The target is a WYL domain-containing protein from Thalassospira sp., and the sequence shown may be just one domain of it. The binding site runs across several strands and takes in nearby loops and a helical stretch near the N-terminus.

Target sequence: MDMLDFLEDAIDQMRVISITYAPGDRVIEPHALGRTRDGHYVLRAYQTSGATSSGKPEGWKLFRVDRIYDACGLDMKFEFPRPLYNPLDSAMRGGVIAHL

Starting binder, a 124-residue nanobody: QVQLVESGGGLVQTGDSLRLSCAASGRTDSLYEMGWFRQAPGKERELVAAIIVSSDVTYYADFAKGRFTISRDNAKNMLYLRMSSLKPEDTAVYYCAAYRRTPYTVTFSSYQYWGQGTQVTVSS

A model of the two together, with the target as the first chain:
């Protein structure tokens, strides 16, 4: 399955996923997929556990899709968007592909 | 190729704690994920908690958050579930399960290996 197709499907199904994204594995709730003004694919997700560069393993994150080295759909769904979710994400000025 | 044997179930009272154990044997060297599932009478089997083996990153069903803790002892090939503040609705057969995947492929969890289960009964 292509990574963009996988991420779009995970958003559509509200599925919890794991990703390998430096410095390690992360468990996330994917909320929106889109492109920056410069054309980079980005994923807006709420991280619930795992590795972090900022020291904050839980919270809102923005991931470059081209830096996701591996991904797996987990056997769990989330039911509601996390607080402060903005479907008009300012990081996605090149267009929103999928959102909750 | 992987055998899983649960233990530690039993009859307890509301508010009690209980620790379930799962002994894994066989080809455990490339498991991606291990988890605990439960099935109450008349209900579908549901995930309780899981752990990604290589990184020990965990995730929990909403009903388990704050009450249950999944953990591993890699040297002994053991998976644990510590359950606290037990409620009658936690009554179920609890299963240890494991999932093997090919790394660096985009795929979904599809647990292939299952124990026979251990009964947990929580009385009011």
């Amino acid at each position: 399955m292509d990574m963009l197709d996988f991420l779009e499907d995970a958003i559509d199904q509200m599925r919890v996923i794991s990703i390998t994204y430096a410095p390690g594995d992360r468990v996330i709730e994917p909320h929106a997929l889109g492109r920056t003004r410069d054309g980079h694919y980005v994923l807006r997700a709420y991280q619930t556990s795992g590795a972090t560069s900022s020291g904050k393993p839980e919270g809102w994150k923005l991931f470059r899709v081209d830096r996701i080295y591996d991904a797996c759909g987990l056997d769990m769904k989330f039911e509601f968007p996390r607080p402060l979710y903005n479907p008009l994400d300012s990081a996605m000025r090149g267009g929103v592909i999928a959102h909750l | 190729q992987v055998q899983l044997v649960e233990s530690g179930g039993g009859l307890v009272q509301t508010g009690d704690s209980l620790r379930l154990s799962c002994a894994a044997s066989g080809r455990t060297d490339s498991l991606y994920e291990m988890g605990w599932f439960r099935q109450a009478p008349g209900k579908e089997r549901e995930l309780v908690a899981a752990i990604i083996v290589s990184s020990d990153v965990t995730y929990y069903a909403d009903f388990a958050k704050g009450r249950f803790t999944i953990s591993r002892d890699n040297a002994k090939n053991m998976l644990y579930l510590r359950m606290s503040s037990l409620k009658p609705e936690d009554t179920a057969v609890y299963y240890c399960a494991a999932y093997r995947r090919t790394p660096y492929t985009v795929t979904f969890s599809s647990y292939q290996y299952w124990g026979q289960g251990t009964q947990v009964t929580v009385s009011s």

Every structure and binding outcome here is computed, and none comes from a measurement. Residues are numbered sequentially along each chain, without an antibody numbering scheme. Each mutant is made from the best design so far, called the parent sequence, and compared with it.

## Mutant 1: V57L and F108I

With V57L and F108I, the nanobody is predicted to bind far worse. In the parent sequence, V57 in CDR2 nestles among target D25, V27, S49 and G50, while F108 in CDR3 lies against target M1, F6, R15 and G73. Both changes keep hydrophobic character, so shape may matter, but the mutant has no reliable modelled placement to show which is responsible.

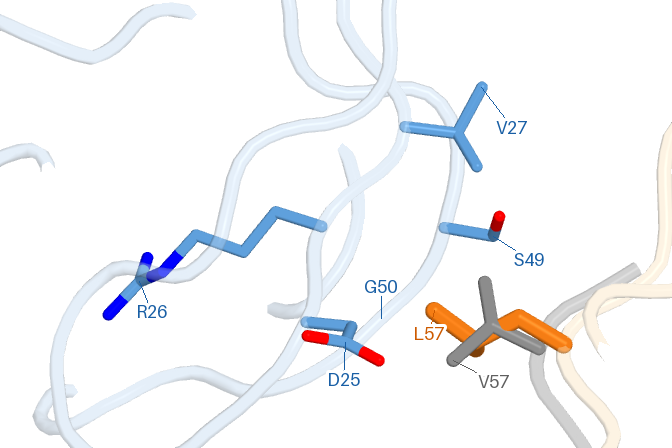
V57L near target D25, V27, S49 and G50, with the old side chain gray, the new one orange and target residues blue. Only one of the repeated predictions is pictured each time, with dashes for its possible hydrogen bonds; the text follows the consensus of the predictions, so the two can differ.

## Mutant 2: F108Q

The predicted interaction suffers with F108Q. Glutamine puts a polar amide where an aromatic ring met target M1 and F6, and the complex becomes uncertain. This single change suggests that the patch prefers a broad nonpolar partner.

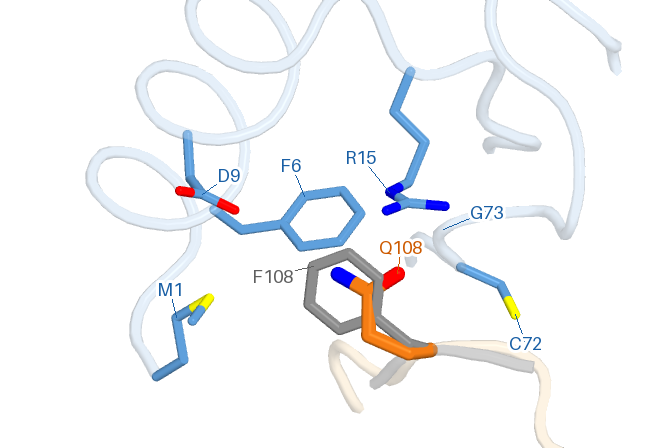
F108Q beside target M1, F6, R15 and G73.

## Mutant 3: Y59T and F108M

Judged against the parent sequence, the modelled hold with Y59T and F108M is far looser. Y59 in CDR2 normally covers target V27, L74 and M76, a hydrophobic cluster that threonine may be too short to reach. Methionine at 108 is nonpolar but lacks a flat ring. No dependable complex emerges, and either loss could contribute.

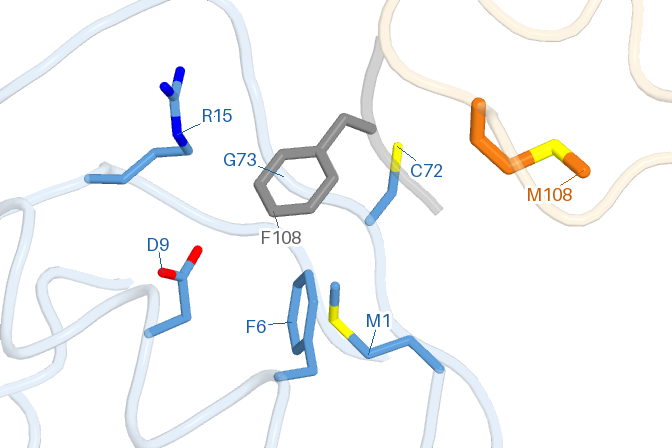
F108M laid onto the parent sequence's pose, near target M1, F6, R15 and G73.

## Mutant 4: Y99F and T105Y

Together, Y99F and T105Y are predicted to strengthen binding. Both sit in CDR3, where residue 99 only grazes target C72 before and after. T105 merely brushed target D70 and A71, whereas Y105 rests on target M3 and D70 and forms a backbone-to-backbone hydrogen bond with A71.

Nearby, binder T107 gains a backbone bond to target A71 and contact with C72. Binder R101 loses its contact with C72, and binder Y104 loses its bond to target D70. The larger side chain at 105 plausibly reseats the loop along the target strand, although neither change is tested alone. This mutant becomes the parent sequence.

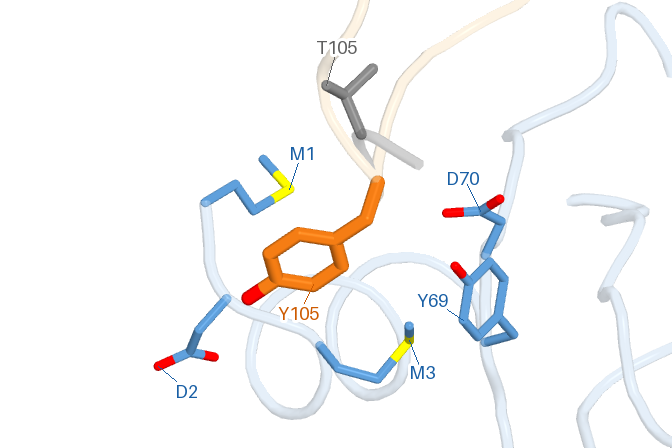
T105Y beside target M3, Y69 and D70.

## Mutant 5: Y105T and F108R

The mutant carrying Y105T and F108R is expected to bind far worse. It cannot be placed reliably on the target. It gives up the ring that met target M3 and D70 and also brings a charge to the patch around target M1, F6 and R15, where two arginines might repel.

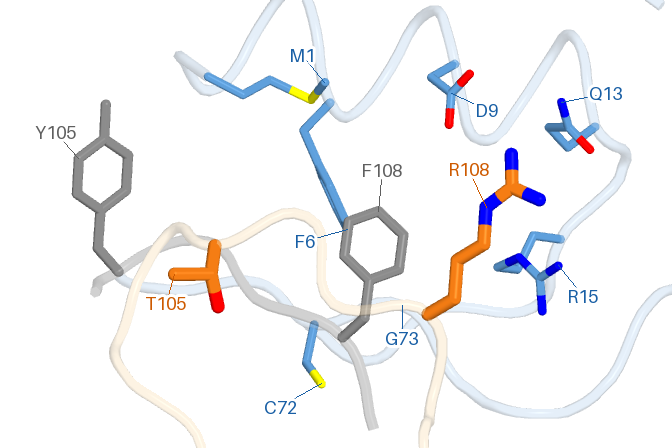
F108R and Y105T, with target M1, F6, R15 and G73.

## Mutant 6: I52H and Y59L

The computed interaction suffers heavily with I52H and Y59L. In CDR2, I52 only skims target S18, D25 and V27, while Y59 covers target V27, L74 and M76. Histidine may be too polar for its setting, or leucine may not replace the tyrosine's surface. Without a trustworthy complex, both ideas stay open.

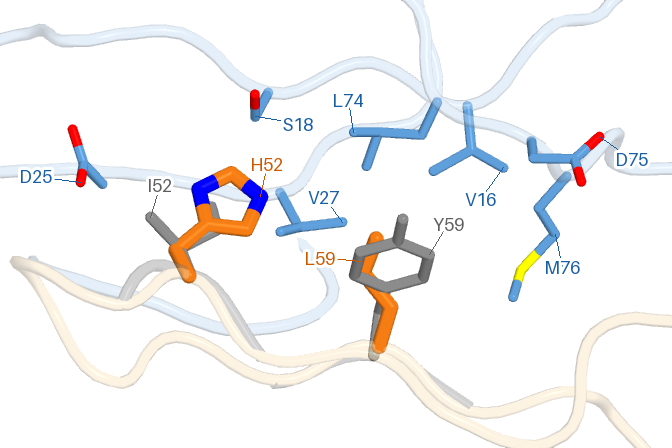
Y59L and I52H laid onto the parent sequence's pose, near target S18, D25, V27, L74 and M76.

## Mutant 7: S55R and V106M

Relative to the parent sequence, S55R with V106M gives a much looser predicted hold. S55 in CDR2 ordinarily hydrogen-bonds to target D25, and V106 in CDR3 fits against target M3 and F6. Both replacements look chemically compatible, yet the binding geometry is left unresolved. One or both may simply be too long.

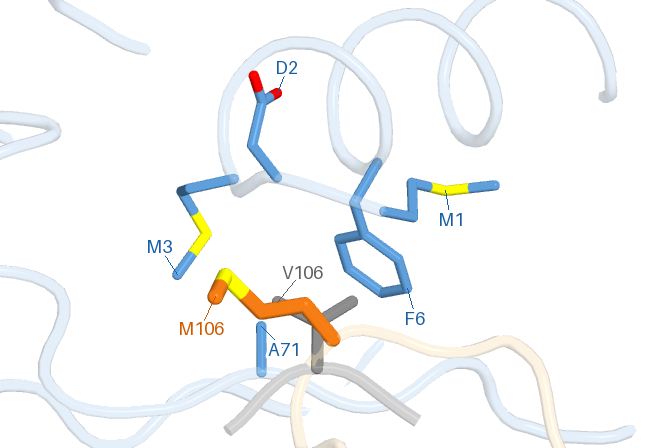
V106M near target M1, M3 and F6.

## Mutant 8: T107R

The calculations predict that T107R weakens binding. This CDR3 position keeps its backbone bonds to target A71 and G73 and its contact with C72, and arginine adds a salt bridge to target D70. However, two hydrogen bonds disappear: binder Y32 to target S18, and binder R101 to the backbone of target A71. The new charge pair apparently does not repay the disturbance to its neighbours.

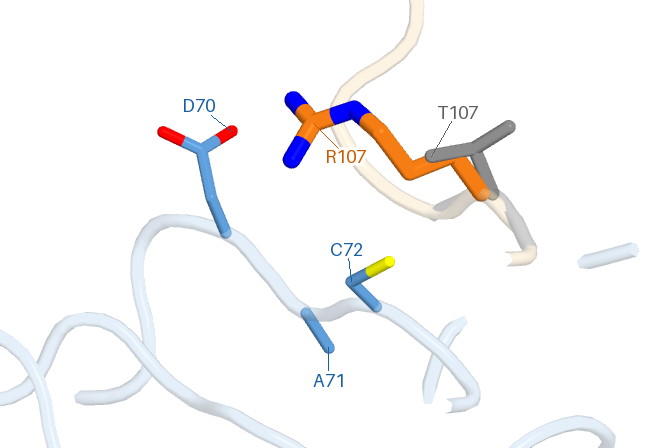
T107R alongside target D70, A71 and C72.

## Mutant 9: Y32W and S55R

With Y32W and S55R, modelled binding is far worse. Y32 in CDR1 hydrogen-bonds to target S18 and leans on C72, while S55 bonds to target D25. Each change trades a hydroxyl for extra bulk, which may be why no convincing complex appears. Their separate costs are unknown.

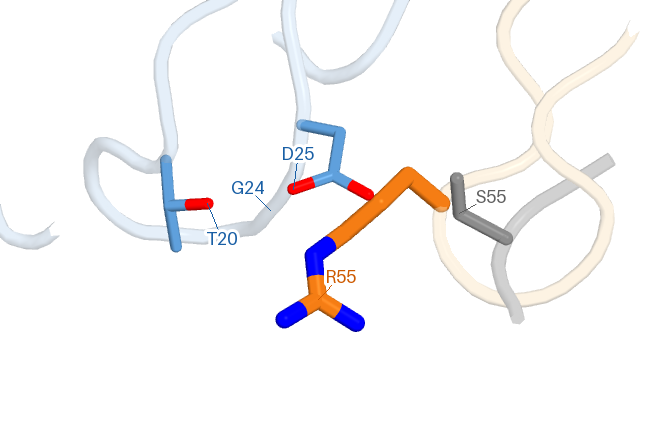
S55R laid onto the parent sequence's pose, near target T20, G24 and D25.

## Mutant 10: I52L

The predicted interaction benefits from I52L. Isoleucine made only glancing contact with target S18, D25 and V27, whereas leucine settles against D25. The two side chains are isomers, so the gain probably comes from moving the branch point outward to meet the surface. L52 joins the parent sequence.

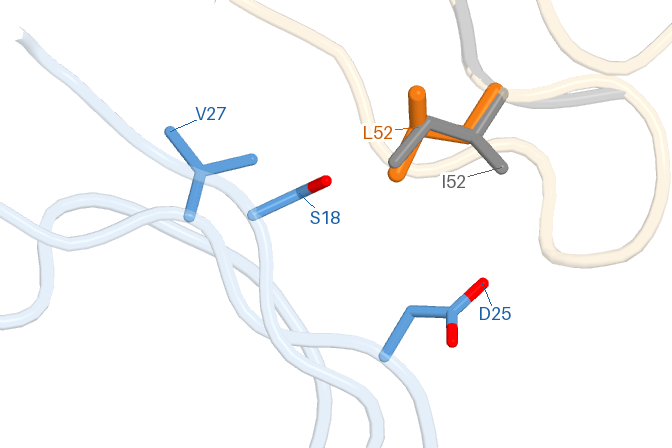
I52L facing target S18, D25 and V27.

## Mutant 11: Y59N and Y105L

Compared with the parent sequence, Y59N with Y105L is expected to hold the target far more loosely. Two rings go at once, one from target V27, L74 and M76 and the other from target M3 and D70. Lost surface coverage is a reasonable explanation, though the mutant's placement is too uncertain to confirm it.

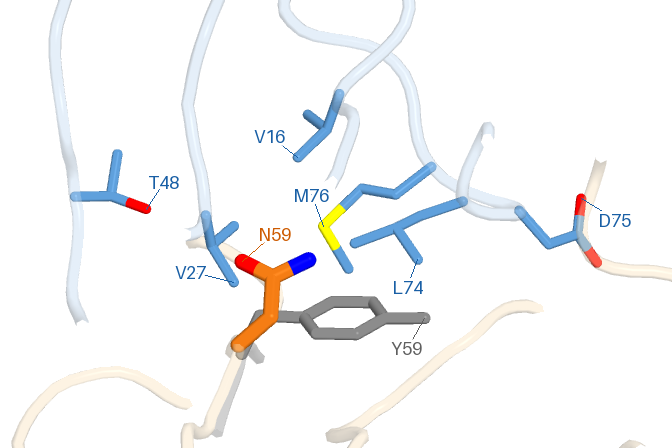
Y59N near target V27, L74 and M76.

## Mutant 12: Y104R

Y104R is predicted to leave binding about unchanged. Neither tyrosine nor arginine at this CDR3 position keeps a lasting contact with the target, which probably explains the tolerance. The change is not carried forward.

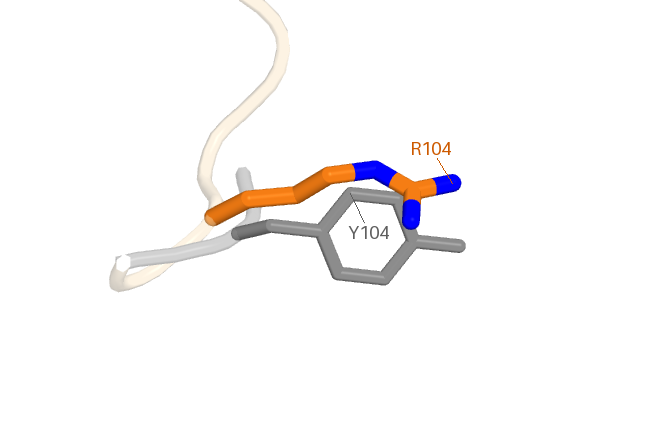
Y104R, with no target residue close enough to draw.

## Mutant 13: F99I

For F99I, computed binding is far worse. F99 only grazes target C72, so its contacts do not explain why the complex becomes unreliable. Tyrosine and phenylalanine both serve here, hinting that an aromatic ring supports the shape of CDR3 from within the binder.

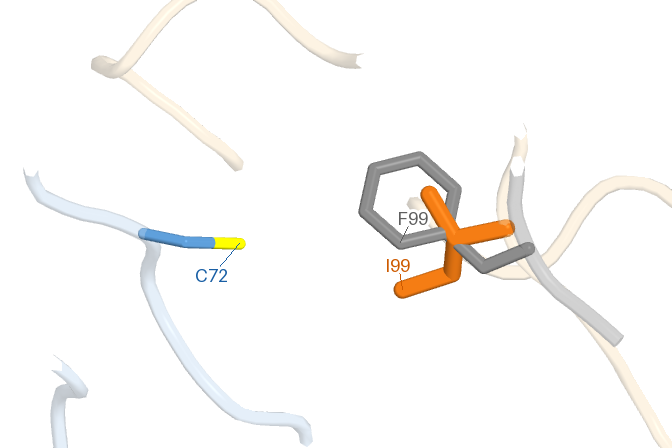
F99I near target C72.

## Mutant 14: T102P and Y104R

The modelled interaction benefits from T102P with Y104R. Neither CDR3 position steadily touches the target before or after, but binder Y105 gains a hydrogen bond to the backbone of target I68. Since Y104R alone made little difference, the gain points to proline, by itself or together with arginine, perhaps through restricting the loop's shape. Both changes enter the parent sequence.

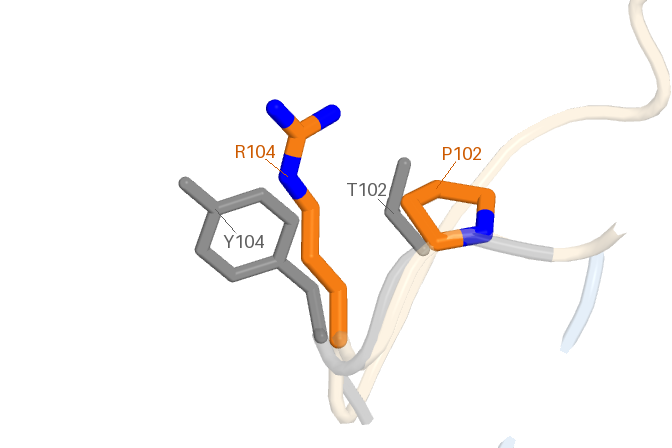
T102P and Y104R, with no target residue near enough to show.

## Mutant 15: S54R and S110T

With S54R and S110T, the predicted hold is about as firm as that of the parent sequence. S54 in CDR2 scarcely reached target D25, while R54 forms a salt bridge with it and a hydrogen bond to target T20. Position 110 in CDR3 has no persistent contact either way. The cost of taking charged groups out of water may cancel the new bonds, and neither change is kept.

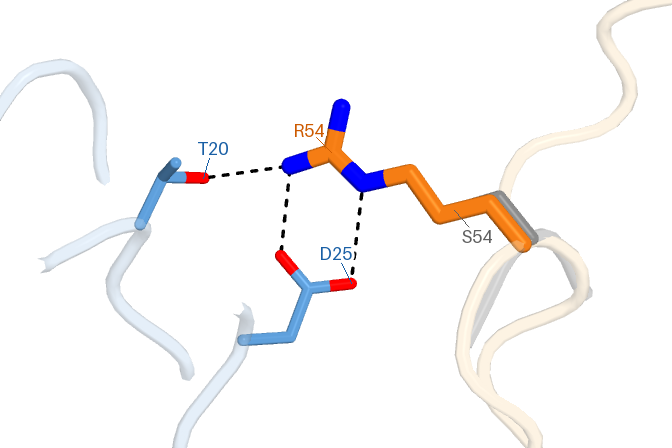
S54R beside target T20 and D25.

## Mutant 16: L52I

L52I is predicted to weaken binding. Restoring isoleucine exchanges close contact with target D25 for the earlier light touch on target S18, D25 and V27. This mirrors mutant 10 and supports the argument from shape, so leucine stays.

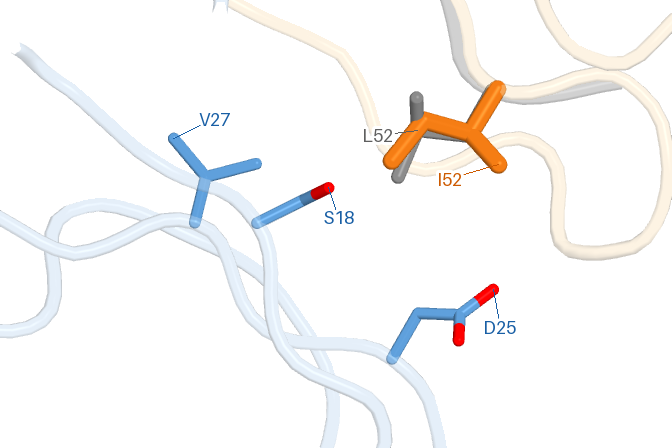
L52I facing target S18, D25 and V27.

## The resulting design

The best design is mutant 14, which carries I52L, Y99F, T102P, Y104R and T105Y. Its interface is modelled with confidence, and it is predicted to bind far better than the starting nanobody.

Final sequence: QVQLVESGGGLVQTGDSLRLSCAASGRTDSLYEMGWFRQAPGKERELVAAILVSSDVTYYADFAKGRFTISRDNAKNMLYLRMSSLKPEDTAVYYCAAFRRPPRYVTFSSYQYWGQGTQVTVSS

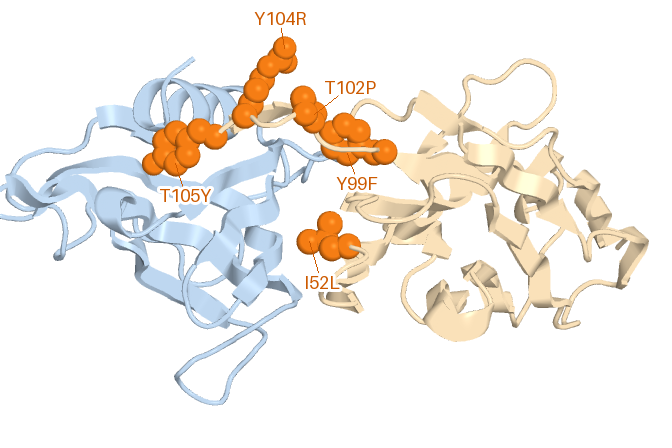
The whole final complex, with the target pale blue, the binder pale orange and the side chains that differ from the start as orange spheres.

## What this target wants

The predictions favor a CDR3 whose backbone pairs with target A71 and G73 through binder positions 105, 107 and 109. Around that pairing, they favor tyrosine at 105 against target M3, Y69 and D70, compact valine at 106 against target M1, M3 and F6, and phenylalanine at 108 over target M1, F6 and R15. An aromatic residue at 99 and proline at 102, tested only alongside R104, appear to help indirectly.

In CDR2, leucine is preferred to isoleucine at 52. The best design also keeps V57 and Y59 around target V27, and the hydroxyl-bearing Y32 and S55 for target S18 and D25. Evidence for these four, and for V106, is less direct because they change only in double mutants.

The predictions argue against removing the aromatic rings at 99 and 108 and, more tentatively, against shrinking 59 and 105 or enlarging the small residues at 55, 57 and 106. They also give no reason to add arginine just to reach a target aspartate: the salt bridge from 54 comes with no clear gain, and the one from 107 comes with weaker predicted binding.